Student: What are the starting sequences, and how does the binder sit?

The target, a ribosomal protein from Ecdysozoa, possibly a single domain: MKVCVLGDQQHCDEANTCGIPCMNADDLKKLNKNKKLIKKLAKGYDAFLASEALIKQIPRILGPGLNKAGKFPSVVSHSESLAAKVEEIRSTIKFQMKKVSAYRIIRH

The starting nanobody: QVQLQESGGGLVQAGGSLRLSCAKSGRTLSNYSMGWFRQAPGKEREFVAAIDFLFDITNYADSVKGRFTILRDKGMNTAYLQMNSLEPEDTAVYYCAAYGGHLGSEDQYRFWGQGTQVTVSS

Predicted starting complex, target first:
Amino acid sequence: MKVCVLGDQQHCDEANTCGIPCMNADDLKKLNKNKKLIKKLAKGYDAFLASEALIKQIPRILGPGLNKAGKFPSVVSHSESLAAKVEEIRSTIKFQMKKVSAYRIIRH
Amino acid sequence: QVQLQESGGGLVQAGGSLRLSCAKSGRTLSNYSMGWFRQAPGKEREFVAAIDFLFDITNYADSVKGRFTILRDKGMNTAYLQMNSLEPEDTAVYYCAAYGGHLGSEDQYRFWGQGTQVTVSS
């Protein structure tokens, strides 16, 4: 599962330390709402996280492209660890798969 | 792990051309950046050129714009630096570098090659 962080400076610094791809607002503005580049971004990742400070700016900076791809970012706060947030998403999917398997086994 | 190996360095006369190659091996990365940096004796390492493999965006230091071109080979994780109109001031050890992000600064590059010497004689 490939995740990209659309972050303020603090989140981008944390992401780089953890080896998680990141882009700040200035990086996103360099895409200049280019539909081809926004499509490449959306195809390059399975999910996006955005800093609380940036989430409202995303539609202005990128236009509708991520939302059209069904990949509008989830919010992350500074009270959360980026690595833990990514693992939470992975663990949620893994837990749901395990829960389905447990229901199949339970007959009474 | 990710490993980088530079090649193509050497001695060339001023006004000449040289092409450096950087081959990435080990773990596959698809959404990353590769860059070239150089360090002359007694100077700090400086940025030369970079390419973002997701967006195909290139960036150059002002000192090499119009003379150097960064190129890539799709699917082979190789970057090239075509250096034309070389000057003695281009003499340096050239390093290939990479990181798993986009449009970043030198401090974000995590993977580094060992360097290849480029010497431009007058």
């Amino acid at each position: 599962m490939k995740v990209c962080v659309l972050g303020d400076q603090q989140h981008c610094d944390e992401a780089n330390t953890c080896g998680i791809p990141c882009m700040n607002a200035d990086d996103l503005k360099k895409l200049n709402k280019n539909k081809k580049l926004i499509k490449k971004l959306a195809k390059g990742y399975d999910a996006f996280l955005a800093s609380e400070a940036l989430i409202k700016q995303i539609p202005r900076i990128l236009g509708p492209g991520l939302n059209k791809a069904g990949k509008f970012p989830s919010v992350v706060s500074h009270s959360e660890s980026l690595a833990a947030k990514v693992e939470e998403i992975r663990s949620t999917i893994k837990f749901q798969m395990k829960k389905v398997s447990a229901y199949r086994i339970i007959r009474h | 792990q990710v490993q980088l190996q530079e090649s193509g360095g050497g001695l060339v006369q001023a006004g000449g051309s040289l092409r450096l190659s950087c081959a990435k091996s080990g773990r596959t990365l698809s959404n990353y950046s590769m860059g070239w940096f150089r360090q002359a004796p007694g100077k700090e390492r400086e940025f030369v050129a970079a390419i973002d493999f997701l967006f195909d965006i290139t960036n150059y230091a002002d000192s090499v714009k119009g003379r150097f071109t960064i190129l890539r080979d799709k699917g082979m994780n190789t970057a090239y630096l075509q250096m034309n109109s070389l000057e003695p001031e281009d003499t340096a050890v050239y390093y290939c570098a990479a990181y798993g992000g986009h449009l970043g600064s030198e401090d974000q590059y995590r993977f580094w090659g060992q360097g290849t010497q480029v010497t431009v004689s007058s």

Tutor: All structures and binding effects here are computed, with no experimental measurement behind them. Numbering runs sequentially along each chain, not by an antibody scheme.

The nanobody uses all three of its binding loops. In CDR1, N31 rests against target Y45 and hydrogen-bonds to the backbone of target G44. CDR2 covers a largely hydrophobic, helical patch of the target: L54 meets L41, I57 meets L37, and F55 lies across L31, L37, K40 and L41. In CDR3, H102 sits against target M23 and Y45, while L103 reaches target K30 and R110 reaches target N16.

Each variant is made from the best design so far, the reference, and compared with it. Mutations are always in the binder.

Student: What does H102F do? That histidine touches target M23 and Y45 and hydrogen-bonds to Y45.

Tutor: The variant ranks lower. F102 keeps target M23 but trades Y45 for D27 and K30, and binder L54 loses target L41. Phenylalanine lacks histidine's ring nitrogens, so the missing hydrogen bond may be what lets the ring shift.

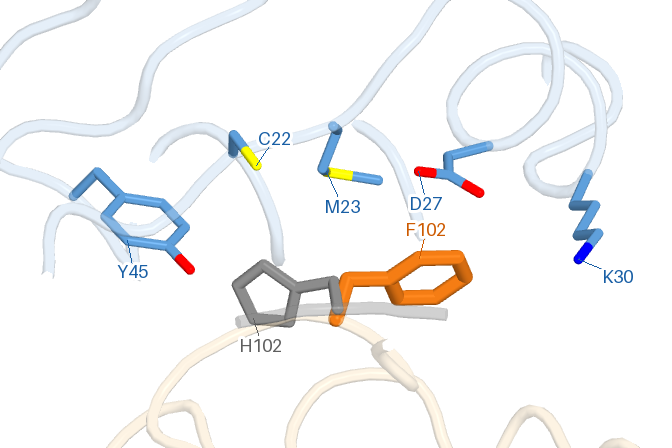
H102F near target M23, D27, K30 and Y45, with the old side chain gray, the new one orange and target residues blue. Each close-up shows one of several predicted models, with close polar atoms joined by dashes; the text goes by what most predictions agree on, which may be fewer bonds.

Student: And L54N, in CDR2, where the leucine lies against target L41?

Tutor: By the model, it is far less likely to bind, and it cannot be placed reliably on the target. Asparagine is similar in size but polar, probably a poor partner for a leucine.

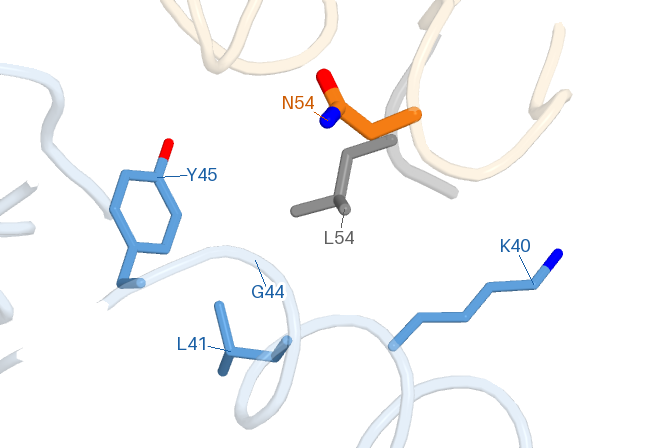
L54N overlaid on the reference pose, near target K40, L41 and Y45.

Student: Y99R changes a CDR3 tyrosine that only grazes target N16. How does it fare?

Tutor: It ranks lower, even though R99 forms a salt bridge with target D27 and a hydrogen bond to the backbone of target C22. Those contacts don't explain the drop; perhaps the tyrosine helps shape its own loop.

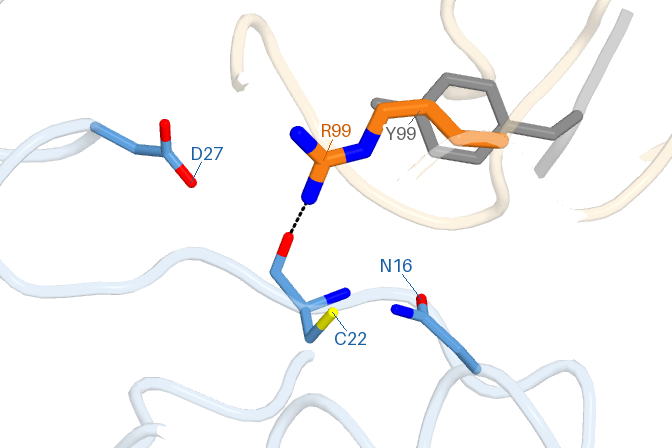
Y99R with target N16, C22 and D27.

Student: What about L54R, at the contact with target L41?

Tutor: This one ranks far lower, with no dependable binding geometry. A long, charged side chain is presumably costly to bury against hydrophobic surface.

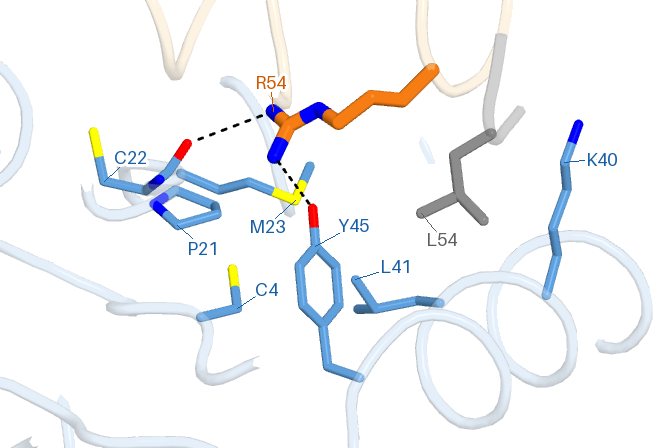
L54R with target M23, K40, L41 and Y45.

Student: G100D and L103V come together in CDR3. The glycine brushes target P21, and the leucine leans on target K30.

Tutor: The pair is much less likely to bind, by the model, and its placement is uncertain. Aspartate adds charge near the proline, while valine shortens the reach toward K30. Either could be responsible.

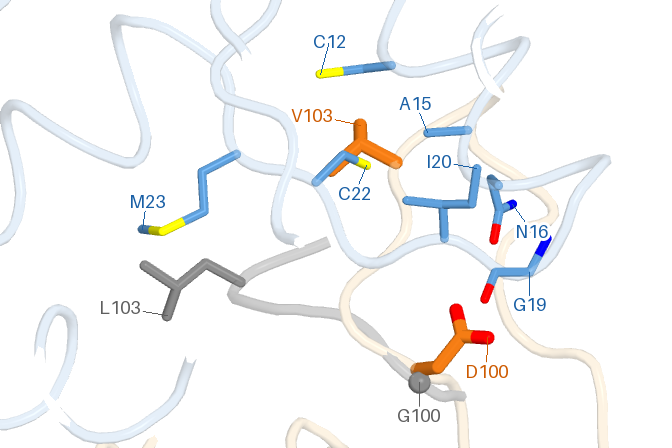
G100D and L103V overlaid on the reference pose, near target N16, G19, C22 and M23.

Student: How does H102R do, replacing the ring that meets target M23 and Y45?

Tutor: It ranks far lower, and the prediction settles on no clear pose. Arginine can donate hydrogen bonds, but it is long and charged. With the phenylalanine result, this suggests the site suits a ring that is both compact and polar.

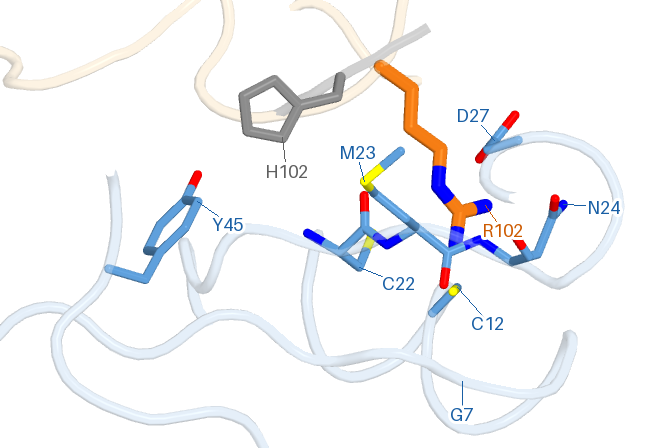
H102R overlaid on the reference pose, near target M23, D27 and Y45.

Student: Next is F55D with R110Q. The phenylalanine spans target L31, L37, K40 and L41, and the arginine touches target N16.

Tutor: The model makes this far less likely to bind and offers no trustworthy complex. Swapping an aromatic ring for a carboxylate among leucines is the natural suspect, though the mutations aren't separated.

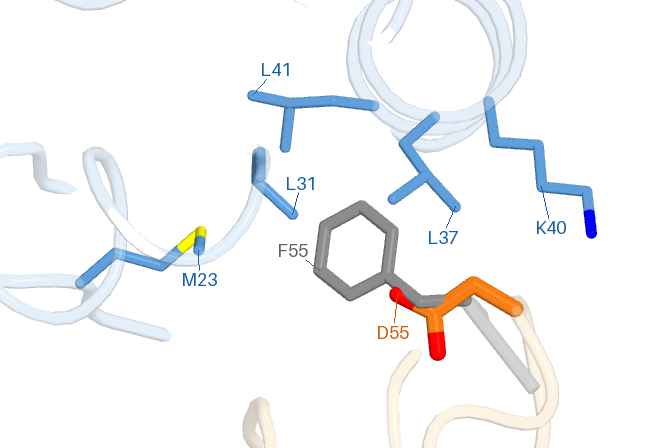
F55D overlaid on the reference pose, near target L31, L37, K40 and L41.

Student: And L103E with R110D, at the contacts with target K30 and N16?

Tutor: Together they rank far lower, and the binder's position is unresolved. Glutamate might seem a match for K30, but target D27 is nearby, as D13 is near N16. Charge repulsion or lost hydrophobic contact could contribute.

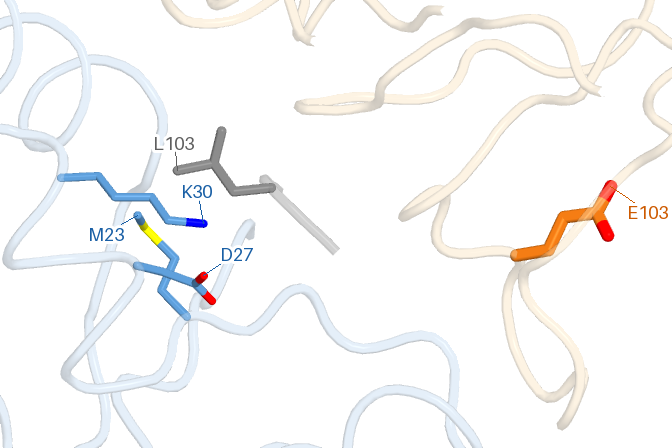
L103E overlaid on the reference pose, near target M23, D27 and K30.

Student: Q108Y alters a CDR3 glutamine in only faint contact with target N16. What happens?

Tutor: It ranks far lower, without a reliable docking arrangement. That faint contact doesn't explain so large a loss, but a rigid, bulky ring may fit this polar edge badly.

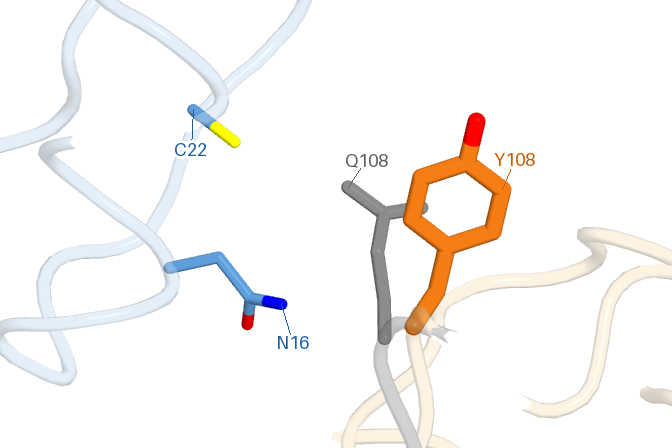
Q108Y overlaid on the reference pose, near target N16 and C22.

Student: What about G100S, at the glycine that brushes target P21?

Tutor: It ranks higher and becomes the reference. S100 nestles against P21 and makes a backbone-to-backbone hydrogen bond with target C22, while binder N31 gains a backbone hydrogen bond to target Y45. Serine probably fills a little space and steadies the loop, being less flexible than glycine.

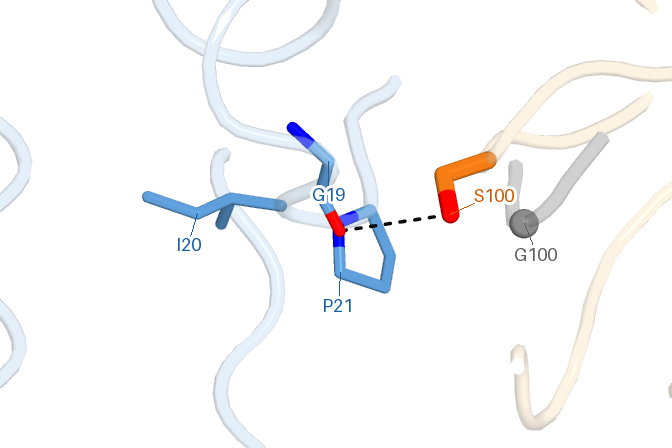
G100S with target G19, I20 and P21.

Student: Now Q108N with R110L. In this reference, Q108 hydrogen-bonds to target D27, and R110 lies along target N16 and T17, hydrogen-bonding to both.

Tutor: The ranking is essentially unchanged, so the reference stays. N108 uses its backbone to bond to target N16, L110 only skims N16 and T17, and binder F55 picks up target M23. R110's hydrogen bonds seem dispensable here, although gains may be offsetting losses.

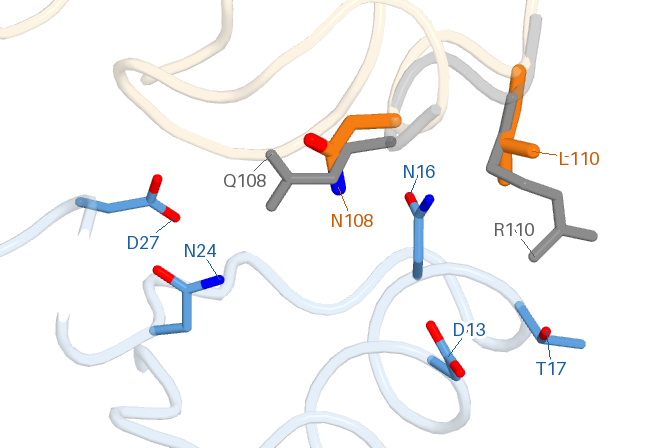
Q108N and R110L with target N16, T17 and D27.

Student: What of Y32F with Q108R? The CDR1 tyrosine has no lasting target contact, and the glutamine bonds to target D27.

Tutor: This variant is more likely to bind, by the model, and both mutations carry forward into the new reference. R108 forms a salt bridge with D27 and a hydrogen bond to the backbone of target C22, and its own backbone bonds to target N16. F32 still makes no steady contact, and the backbone hydrogen bonds from binder N31 and F55 to target Y45 and K40 disappear. Arginine's reach and charge plausibly explain the gain, but an indirect effect of F32 can't be excluded.

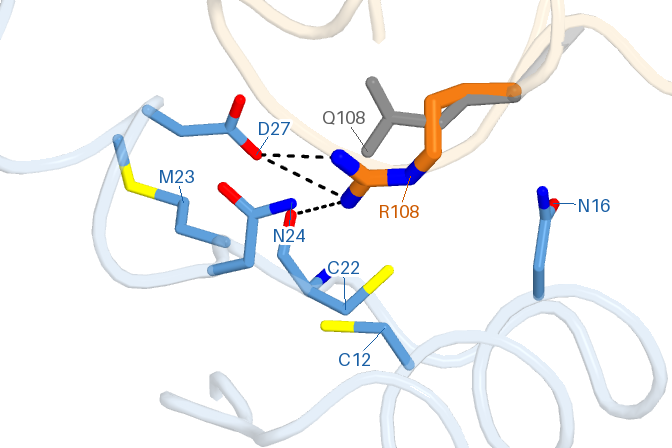
Q108R with target N16, C22 and D27.

Student: How does L54I compare, at the leucine facing target L41?

Tutor: It ranks lower. I54 leaves L41 and lies against target K40, G44 and Y45 instead. Isoleucine is just as hydrophobic but branches closer to the backbone, so shape appears to matter too.

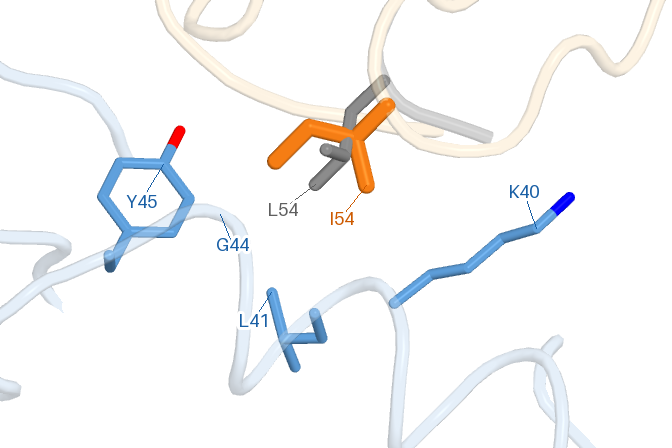
L54I with target K40, L41, G44 and Y45.

Student: Then S100T with G104L. The serine now touches target G19 and P21 and hydrogen-bonds to G19's backbone; the glycine, also in CDR3, skims target D27 and K30.

Tutor: The pair ranks far lower. T100 keeps P21 but loses G19. L104 makes a backbone hydrogen bond to target K30, while binder L103 loses its own. Extra bulk at either position may distort the loop.

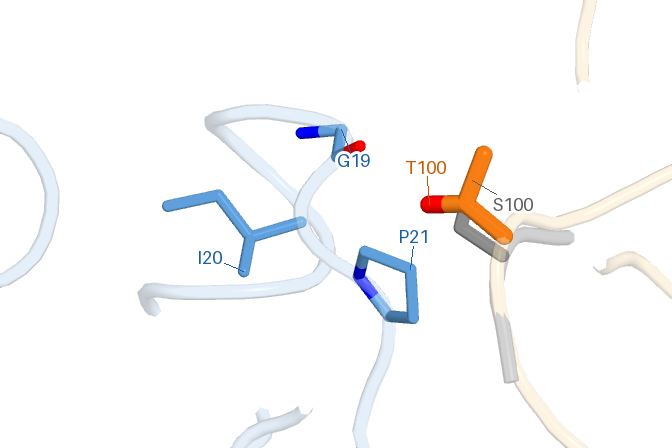
S100T with target G19, I20 and P21.

Student: And Y99N, at the tyrosine grazing target N16?

Tutor: By the model, it is less likely to bind. N99 holds no steady target contact. Binder F55 gains target M23, but S100 loses target P21 and R108 loses its bond to N16. Since arginine also fell short here, the tyrosine may support CDR3 in placing its other residues.

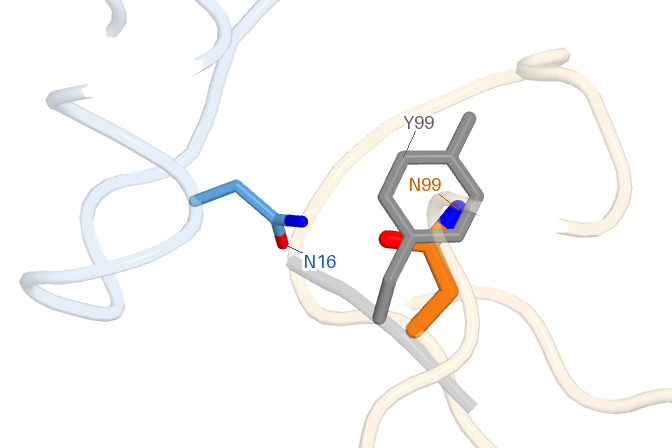
Y99N with target N16.

Student: L54F with F55G changes neighbours in CDR2, one on target L41 and the other across L31, L37, K40 and L41. What follows?

Tutor: A far lower ranking, and no convincing pose. A ring at 54 apparently can't stand in for the one removed at 55, and it might itself fit poorly.

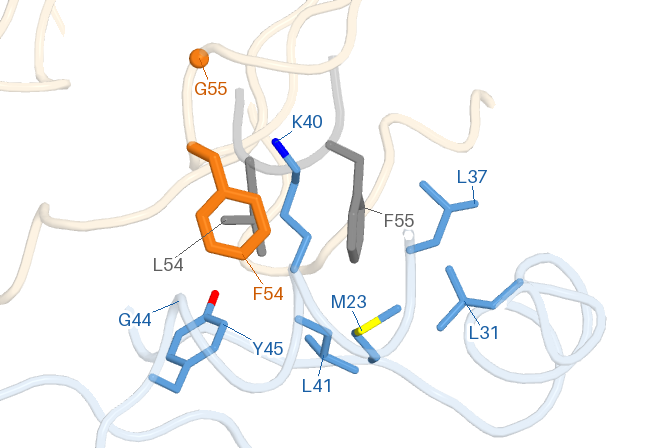
L54F and F55G overlaid on the reference pose, near target L31, L37, K40 and L41.

Student: What does G104Q do, where the glycine skims target D27 and K30?

Tutor: It is far less likely to bind, by the model. Q104 just brushes D27, and binder L54 adds target K40, changes too small to explain the result. Glycine allows backbone angles that other residues disfavor, which the loop may need. That would also fit the variant containing G104L.

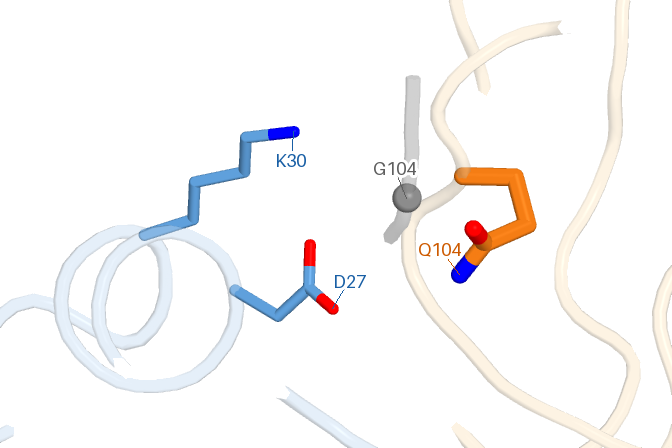
G104Q with target D27 and K30.

Student: And R108T? The arginine pairs with target D27 and hydrogen-bonds to N16 and C22.

Tutor: It ranks lower. T108 gives up those interactions and only grazes N16, being uncharged and presumably too short. Because F32 stays in place, this supports a contribution from R108 itself.

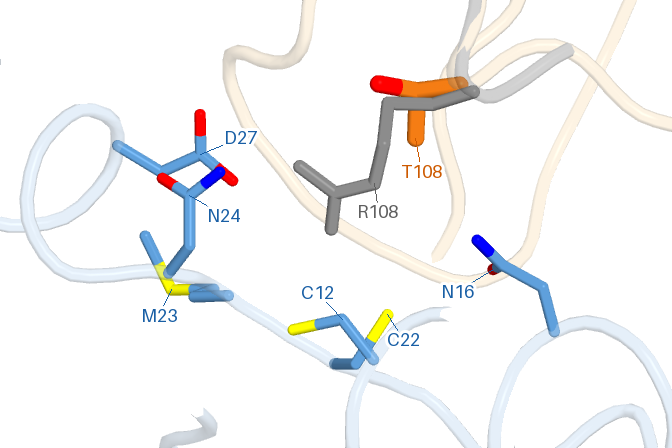
R108T with target N16, C22 and D27.

Student: What about R27Y with L54E? The CDR1 arginine has no persistent target contact, and the leucine sits on target L41.

Tutor: This ranks far lower, with the complex left poorly defined. Glutamate against L41 is the likelier cause, given how asparagine and arginine fared there, though R27Y may contribute.

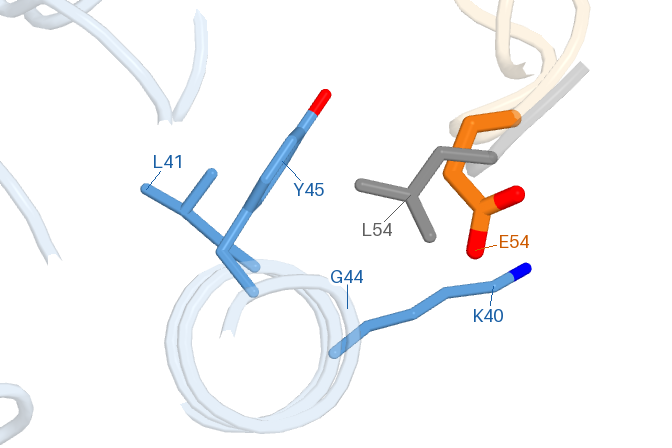
L54E overlaid on the reference pose, near target K40, L41 and Y45.

Student: Which design comes out best overall?

Tutor: The one carrying Y32F, G100S and Q108R. It ranks far higher than the start, and its interface is predicted with confidence.

Its sequence: QVQLQESGGGLVQAGGSLRLSCAKSGRTLSNFSMGWFRQAPGKEREFVAAIDFLFDITNYADSVKGRFTILRDKGMNTAYLQMNSLEPEDTAVYYCAAYSGHLGSEDRYRFWGQGTQVTVSS

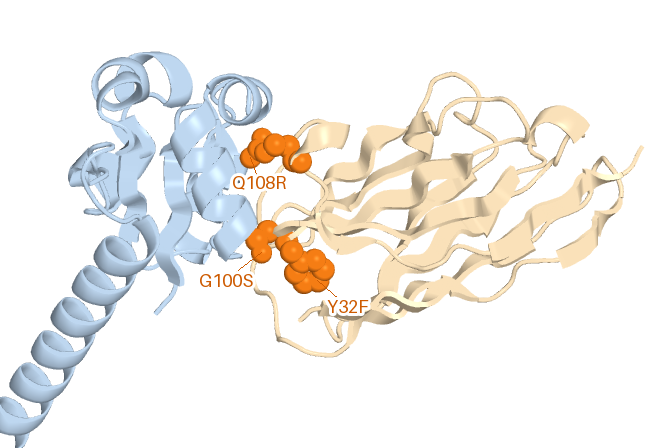
The final complex, with the target pale blue, the binder pale orange and the side chains at 32, 100 and 108 as orange spheres.

Student: So what does this target want from a binder?

Tutor: The predictions favor hydrophobic cover for the target's L31, L37, K40 and L41, supplied by binder L54, F55 and I57. At 54, leucine outranks every alternative tried, even isoleucine. The case for F55 rests on its contacts and on paired mutations, and I57 is untested.

In CDR3, they favor a small serine at 100 beside target G19 and P21, a compact polar histidine at 102 against target M23 and Y45, and a long, positive arginine at 108 reaching target D27 and the C22 backbone. Binder L103 adds nonpolar contact with target K30 and L31, and N31 rests on target P21 and Y45. Position 110 looks more tolerant, on the evidence of one paired change.

The predictions also favor keeping Y99 and G104, probably for loop shape, although neither makes much contact. They argue against polar or charged residues on the leucine patch, added bulk at 104, a tyrosine at 108 and, less certainly, new acidic residues in CDR3.